A tyrosine stands on a helix of the target, Mediator of RNA polymerase II transcription subunit 22, near one end of a strip of leucines and isoleucines bordered by charged residues. Facing it is a helical minibinder of 70 residues. Every structure and outcome here is a computed prediction, not a laboratory measurement.

The target: MSHRDTLLKSYSKRLKDDIKSILDNYVEIVKAAKVEEETQVARLTQAVEDGYEIDVRASNIVRAGESLMKLIADMKEFLILNDFPAVNTSLQKRVQHLKTIEDETKKKLNELKEVVNNDLILLEEEFYLSKYKV

The starting binder: GVAEINRLLGDFDRALDKAMRTDSPDDDQALLAAGQRLKREVDADDSGLPSVQELRELLGEIVPIMEAVL

Modelled complex:
């Protein structure tokens, strides 16, 4: 496995790890808010505990966001410094296929024009054909 | 609505756990699709709930990065 392939795999793993951290902390914040809404008797005590929990989870989300921003910066540098030859090859293949289809269509159209011209030569309709032949 | 957002959030979490476990391209694509569905539902939500607003902001950063990486 090349150094480049190892680096690309590390980007994917870092992304998934960061997303998981963000998601887990978001879910726990929502759970804390929902539980407080459901009980009035424990409202004050639970509100203080939930507030502390929310602060800790928000700090964890900020840290994961900073990790994600560093990941983006590393990827932008990697993309700028590296050509993606497989992507270029795939795009070139798609362009070539489209050009082939265009050429085949042009050939069929020219063949039709010749058939129409031949059928009309012996008739006094060459004027109409030349009028539209531009 | 909130009920659909909660369902799609669970789907996204499960897809993420699976993609982390398998590290396979098919599961990464399923993860991306799940994130895109969740983002669409959250972006369309007009409830004004702060938790949904926070989720909207998070997904606005995460999903484009997933599209670039995955």
């Amino acid at each position: 496995m090349s150094h480049r392939d190892t680096l690309l795999k590390s980007y994917s793993k870092r992304l998934k790890d960061d997303i998981k951290s963000i998601l887990d902390n978001y879910v726990e914040i929502v759970k804390a808010a929902k539980v407080e809404e459901e009980t009035q008797v424990a409202r004050l005590t639970q509100a203080v505990e939930d507030g502390y929990e929310i602060d800790v989870r928000a700090s964890n989300i900020v840290r994961a966001g900073e990790s994600l921003m560093k990941l983006i910066a590393d990827m932008k540098e990697f993309l700028i410094l590296n050509d993606f030859p497989a992507v270029n090859t795939s795009l070139q293949k798609r362009v070539q296929h489209l050009k082939t289809i265009e050429d085949e269509t042009k050939k069929k159209l020219n063949e039709l024009k010749e058939v129409v011209n031949n059928d009309l030569i012996l008739l006094e309709e060459e004027f109409y054909l030349s009028k539209y032949k531009v | 609505g909130v009920a659909e957002i909660n369902r799609l959030l669970g789907d996204f979490d499960r897809a993420l756990d699976k993609a982390m476990r398998t590290d396979s391209p098919d599961d990464d694509q399923a993860l991306l699709a799940a994130g895109q569905r969740l983002k669409r539902e959250v972006d369309a939500d007009d409830s004004g709930l702060p938790s949904v607003q926070e989720l909207r902001e998070l997904l606005g950063e995460i999903v484009p990065i997933m599209e670039a990486v995955l």

Do the binder edits Leu9Val and Ile62Ala together raise predicted binding? They don't; they lower it. Leu9, in the binder's first helix, rests against target Leu23, and Ile62, in the third, meets target Ile19 and Ile22. The variant cannot be placed reliably on the target. Both edits remove hydrophobic surface, a plausible cost, but we cannot divide the blame.

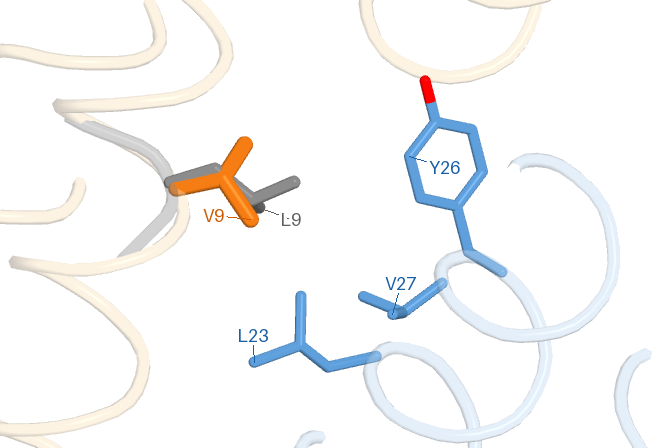
Leu9Val, overlaid on the earlier pose, with the old side chain gray, the new one orange and target Leu23, Tyr26 and Val27 blue. Only one of the repeated predictions is pictured each time, with dashes for its possible hydrogen bonds; a bond that most other predictions lack is treated as absent in the text.

Is predicted binding diminished in the Leu55Val variant? Yes, it is. Leu55, in the third helix, lies against that tyrosine, target Tyr26. Valine is shorter and less comfortable in a helix, and either could matter, though there is no dependable pose to inspect.

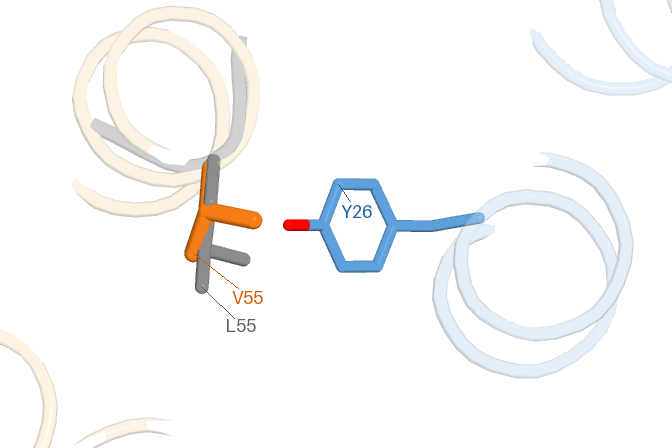
Leu55Val beside target Tyr26, overlaid on the earlier pose.

True or false: compared with the start, Leu55Phe changes predicted binding very little? False; it deteriorates. An aromatic ring might seem a natural partner for target Tyr26, yet the binder's placement becomes uncertain. With a smaller and a larger residue both losing, we can infer that leucine's shape suits this spot.

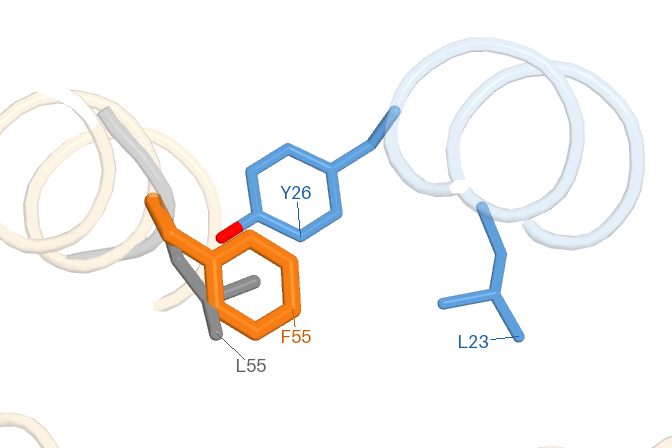
Leu55Phe near target Leu23 and Tyr26, overlaid on the earlier pose.

What's the verdict on Met20Gln? Neutral, with predicted binding about unchanged. Met20, in the first helix, lies along target Lys16 and Lys20. Glutamine keeps the Lys20 contact and trades the other for a hydrogen bond to target Asp17, while binder Leu70 settles against target Leu15. The exchange appears even, and the start remains the best design so far.

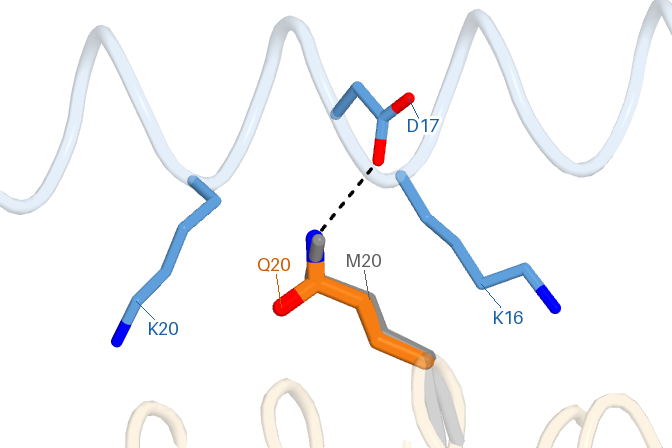
Met20Gln with target Lys16, Asp17 and Lys20, the old binder overlaid on the new pose.

Is the Asp13Arg variant likely to gain or lose affinity? It is predicted to gain. Asp13, in the first helix, touches target Leu23 and forms a salt bridge with Lys20, but sits near the target's negatively charged Asp24. Arginine pairs with Asp24 instead, and its long side chain covers target Leu23 and Val27. Turning repulsion into attraction probably outweighs losing the old bridge and binder Leu9's contact with Leu23. We carry Arg13 forward.

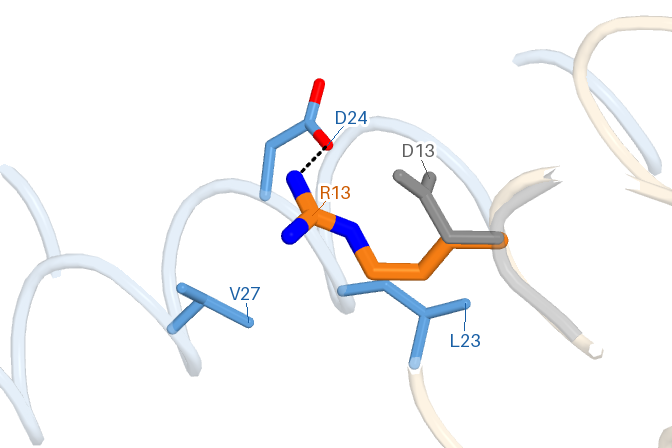
Asp13Arg with target Leu23, Asp24 and Val27, the old binder overlaid on the new pose.

If Leu70Phe went into this binder, would the complex be more or less stable? About equally stable, by prediction. Leu70, at the binder's tail, only grazes target Ser12, Leu15 and Lys16. Phenylalanine sits more fully against Leu15 and Lys16, and binder Ala19 gains a backbone hydrogen bond to Lys16. The added contacts bring no evident benefit, so this step is set aside.

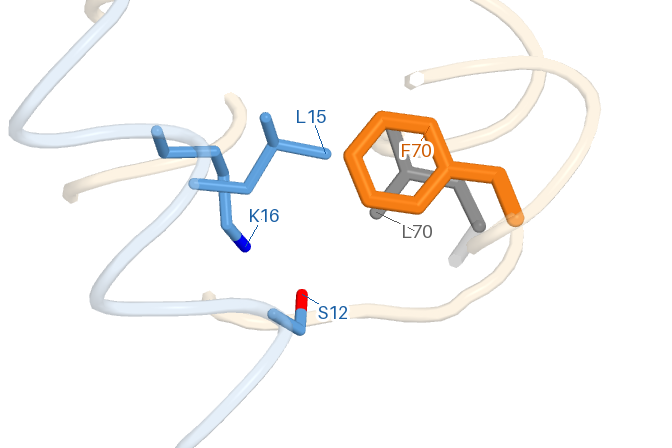
Leu70Phe beside target Ser12, Leu15 and Lys16.

Would you say that Arg13Trp with Leu55Tyr raises predicted binding? It doesn't; it lowers it sharply, leaving no trustworthy pose. Tryptophan cannot reproduce arginine's salt bridge to target Asp24, and tyrosine puts a bulky ring where leucine meets target Tyr26. Either edit, or both, could be responsible.

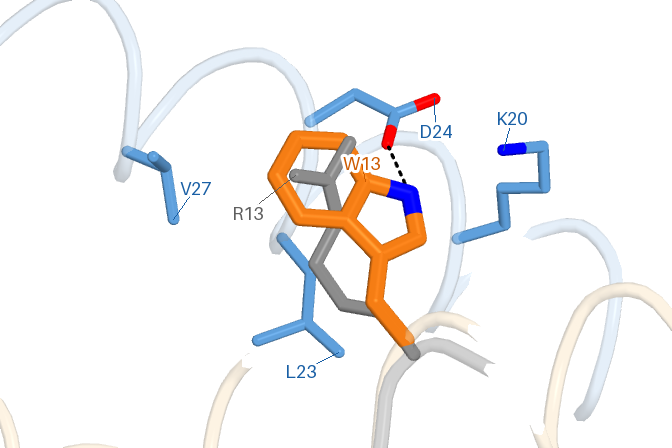
Arg13Trp among target Lys20, Leu23, Asp24 and Val27.

Is modelled binding diminished when Leu55Val comes with Ile65Val? Yes, greatly. Val55 still touches target Tyr26. Further along the third helix, Ile65 reaches target Leu15 and Ile72, whereas valine reaches only Leu15. Binder Arg13 also loses target Leu23, and binder Ile62 loses target Ile22. The shorter side chains seem to loosen the packing, despite a new hydrogen bond from binder Glu54 to Tyr26.

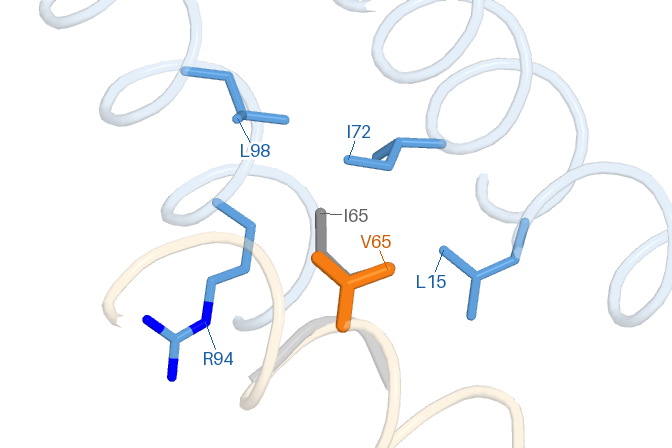
Ile65Val with target Leu15, Ile72, Arg94 and Leu98.

True or false: against the best design so far, Glu61Ile with Leu70Phe changes predicted binding very little? False; it improves. Glu61, in the third helix, hydrogen-bonds to target His97 and lies against it, Leu98 and Ile101. Isoleucine instead meets target Thr105 and Lys108, whose side-chain carbons may suit a nonpolar neighbour. Phe70 again covers target Leu15 and Lys16, the backbone bond from binder Ala19 returns, and binder Asp28 gains a hydrogen bond to target Ser12. Since Leu70Phe alone is neutral, Ile61 probably makes the difference, by itself or together with Phe70. We keep both.

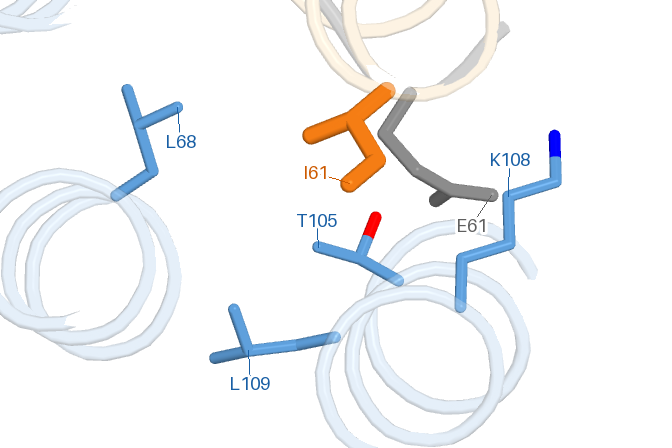
Glu61Ile with target Leu68, Thr105, Lys108 and Leu109, the old binder overlaid on the new pose.

What's the verdict on Leu55Phe in this new setting? Unfavourable, with much weaker predicted binding. The ring keeps leucine's contact with target Tyr26 and extends to Leu23, while binder Arg13 loses its packing against target Leu23 and Val27. The extra bulk may be disturbing a useful neighbour.

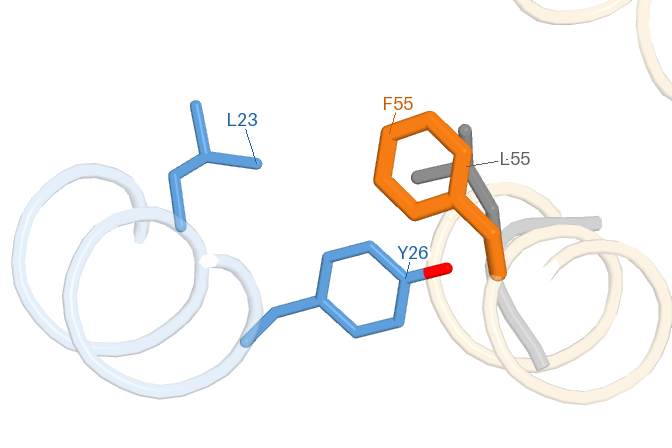
Leu55Phe beside target Leu23 and Tyr26.

Should we expect Phe12Trp with Asp23Glu to gain or lose affinity? Expect a large loss. Phe12, in the first helix, sits against target Ile19 and Leu23, while Asp23, in a binder loop, forms salt bridges with target Lys9 and Lys16. Both edits keep the general chemistry but add size, which might spoil a close fit. Without a credible pose, the cause stays open.

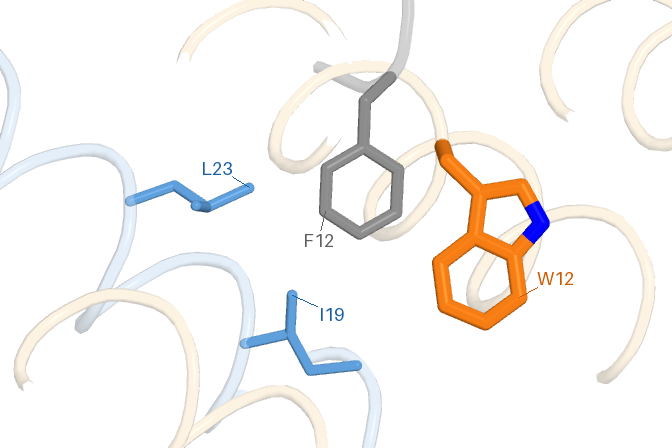
Phe12Trp near target Ile19 and Leu23, overlaid on the earlier pose.

If Ala19Gln went into the binder, would the modelled complex be more or less stable? Far less stable. Ala19, in the first helix, hydrogen-bonds to target Lys16 through its backbone, which glutamine could do in principle. Perhaps the longer side chain crowds that lysine, but the variant's placement is too uncertain to tell.

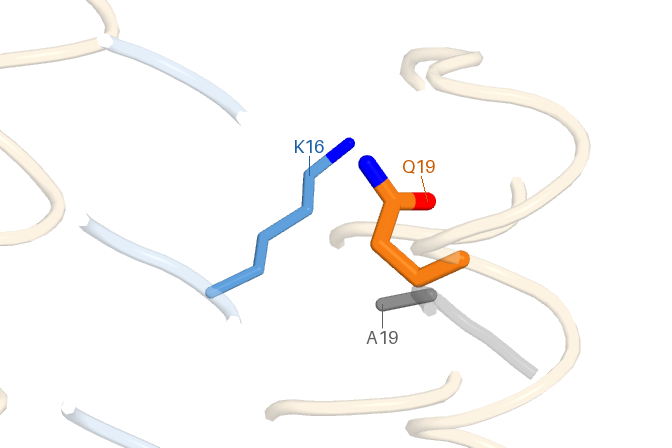
Ala19Gln beside target Lys16.

Do Ser51Glu and Val69Phe together raise predicted binding? They do. Early in the third helix, Glu51 keeps serine's backbone hydrogen bond to target Tyr26. At the far end, Val69 touches target Leu15 and Met75, and phenylalanine adds Leu71 and Ile72. Binder Ala19 now also nestles against target Lys16, although binder Phe12, Asp28 and Leu31 lose contacts with target Ile19, Ser12 and Lys16, respectively. Fuller coverage of a hydrophobic patch is an appealing explanation, but this step isolates neither edit. Both go forward.

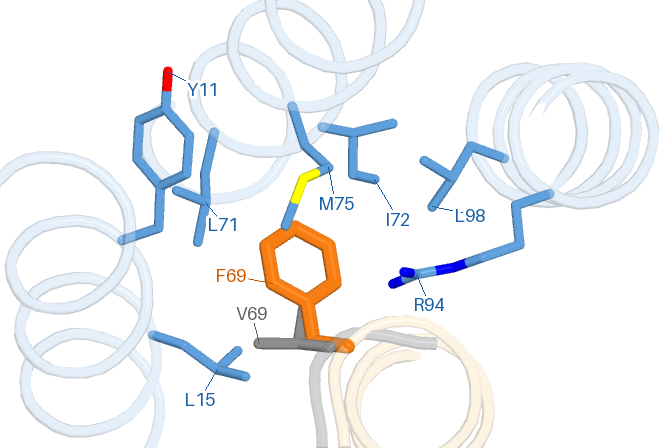
Val69Phe among target residues including Tyr11, Leu15, Leu71, Ile72 and Met75.

Is predicted binding diminished by Leu9Val with Leu31Lys? Yes, severely. In the best design so far, Leu9 leans on target Tyr26, and Leu31, in the second helix, just brushes target Lys16. Valine may fall short of the ring, and the new lysine may repel the target's, but no reliable pose confirms either idea.

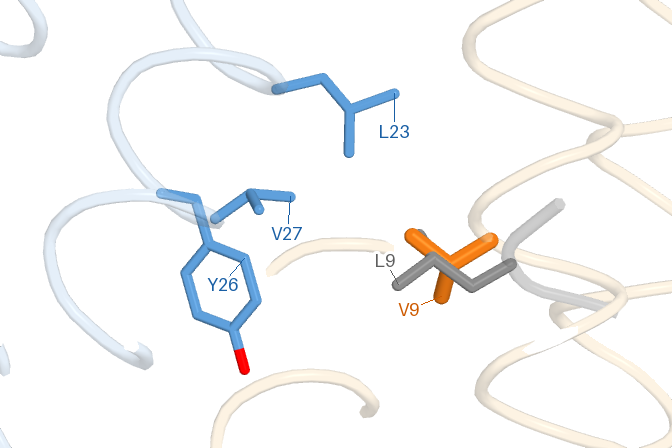
Leu9Val with target Leu23, Tyr26 and Val27.

True or false: Arg13Asn with Met20Gly leaves computed binding much as it is? False; it deteriorates. Asparagine gives up arginine's bridge to target Asp24 and contact with Val27, and scarcely reaches Leu23. Met20 here spans target Lys16, Asp17 and Lys20, whereas glycine only skims Lys16 and may also weaken the helix. New packing by binder Phe12, Leu31 and Pro64 apparently fails to compensate.

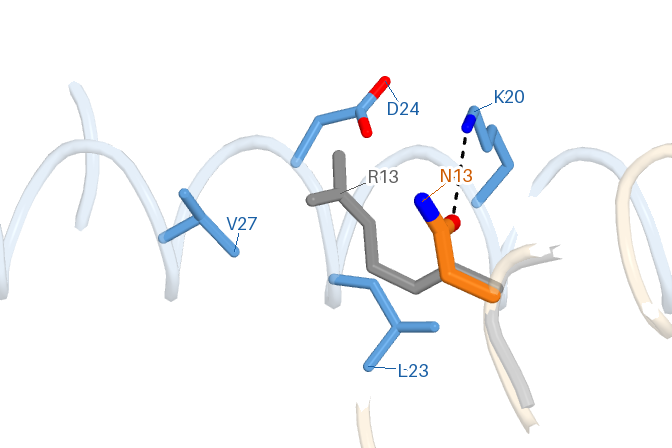
Arg13Asn among target Lys20, Leu23, Asp24 and Val27.

What's the verdict on Met20Gln with Leu58Phe? Strongly unfavourable, with far weaker predicted binding. Gln20 stays against target Lys16 and Lys20 and hydrogen-bonds to Asp17. In the third helix, Leu58 touches target Ile22 and Tyr26, and phenylalanine trades Tyr26 for Leu23. Some contacts form elsewhere, but binder Gly60, Ile62 and Phe69 lose target Lys108, Ile22 and Leu71, respectively. The ring is the likelier cause, since Met20Gln alone is neutral, albeit in the starting design.

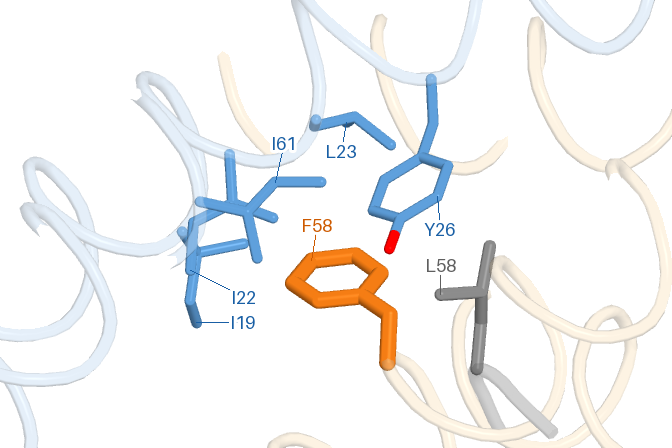
Leu58Phe with target Ile19, Ile22, Leu23, Tyr26 and Ile61.

Is a variant with Arg13Met and Ile65Thr likely to gain or lose affinity? It is predicted to lose. Methionine preserves the packing against target Leu23 and Val27 but has no charge for Asp24. Ile65, now against target Leu68 and Ile72, becomes a smaller, polar residue that hardly reaches target Leu15, Ile72 and Ile101. Binder Gly60 also loses its backbone bond to target Lys108. Lost charge pairing and thinner packing could both contribute.

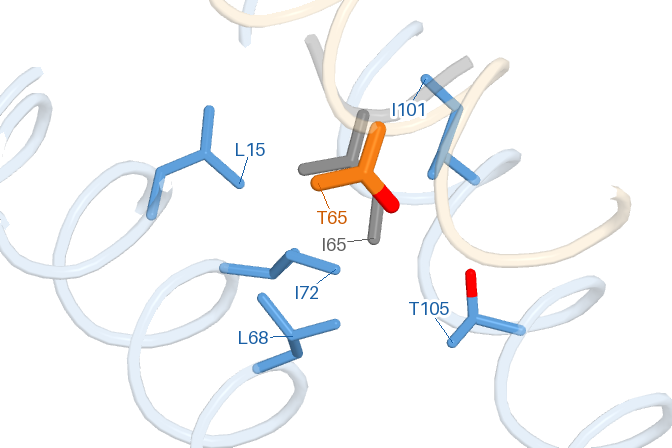
Ile65Thr with target Leu15, Leu68, Ile72, Ile101 and Thr105.

The best design overall carries Asp13Arg, Ser51Glu, Glu61Ile, Val69Phe and Leu70Phe. It is predicted to bind far better than the start, with a confidently modelled interface.

Its sequence: GVAEINRLLGDFRRALDKAMRTDSPDDDQALLAAGQRLKREVDADDSGLPEVQELRELLGIIVPIMEAFF

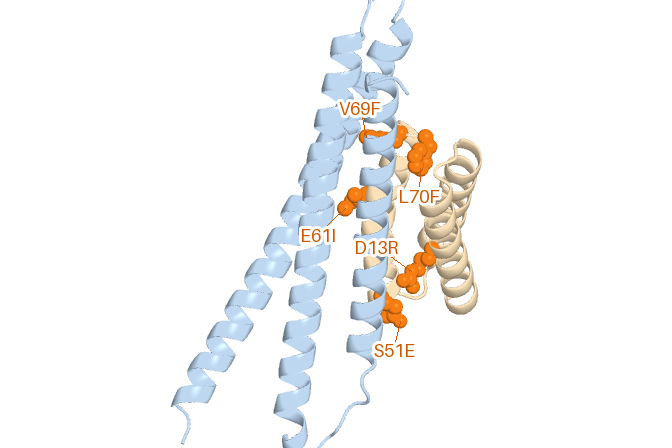
The whole final complex, with the target pale blue, the binder pale orange and side chains that differ from the start as orange spheres.

So what does this target want? The predictions favour a hydrophobic face fitted to target Ile19, Ile22, Leu23 and Tyr26, supplied by binder Leu9, Phe12, Leu16, Leu55, Leu58, Ile62 and Met66. Along its edge they favour complementary charges: binder Arg13 for target Asp24, binder Asp17 for target Lys20, and binder Asp23 and Asp28 for target Lys16. Toward the binder's tail, with evidence only from paired edits, they favour Ile61 against target Lys108, Ile65 against target Leu68 and Ile72, and Phe69 across target Leu15, Leu71, Ile72 and Met75. Binder position 20 tolerates glutamine, at least in the starting design, and position 70 takes leucine or phenylalanine.

The predictions argue against valine or phenylalanine at binder position 55, glutamine at 19 and an acid facing target Asp24. Less directly, they caution against shortening the side chains at binder positions 9, 62 and 65, enlarging those at 12 and 58, or giving up the positive charge at 13.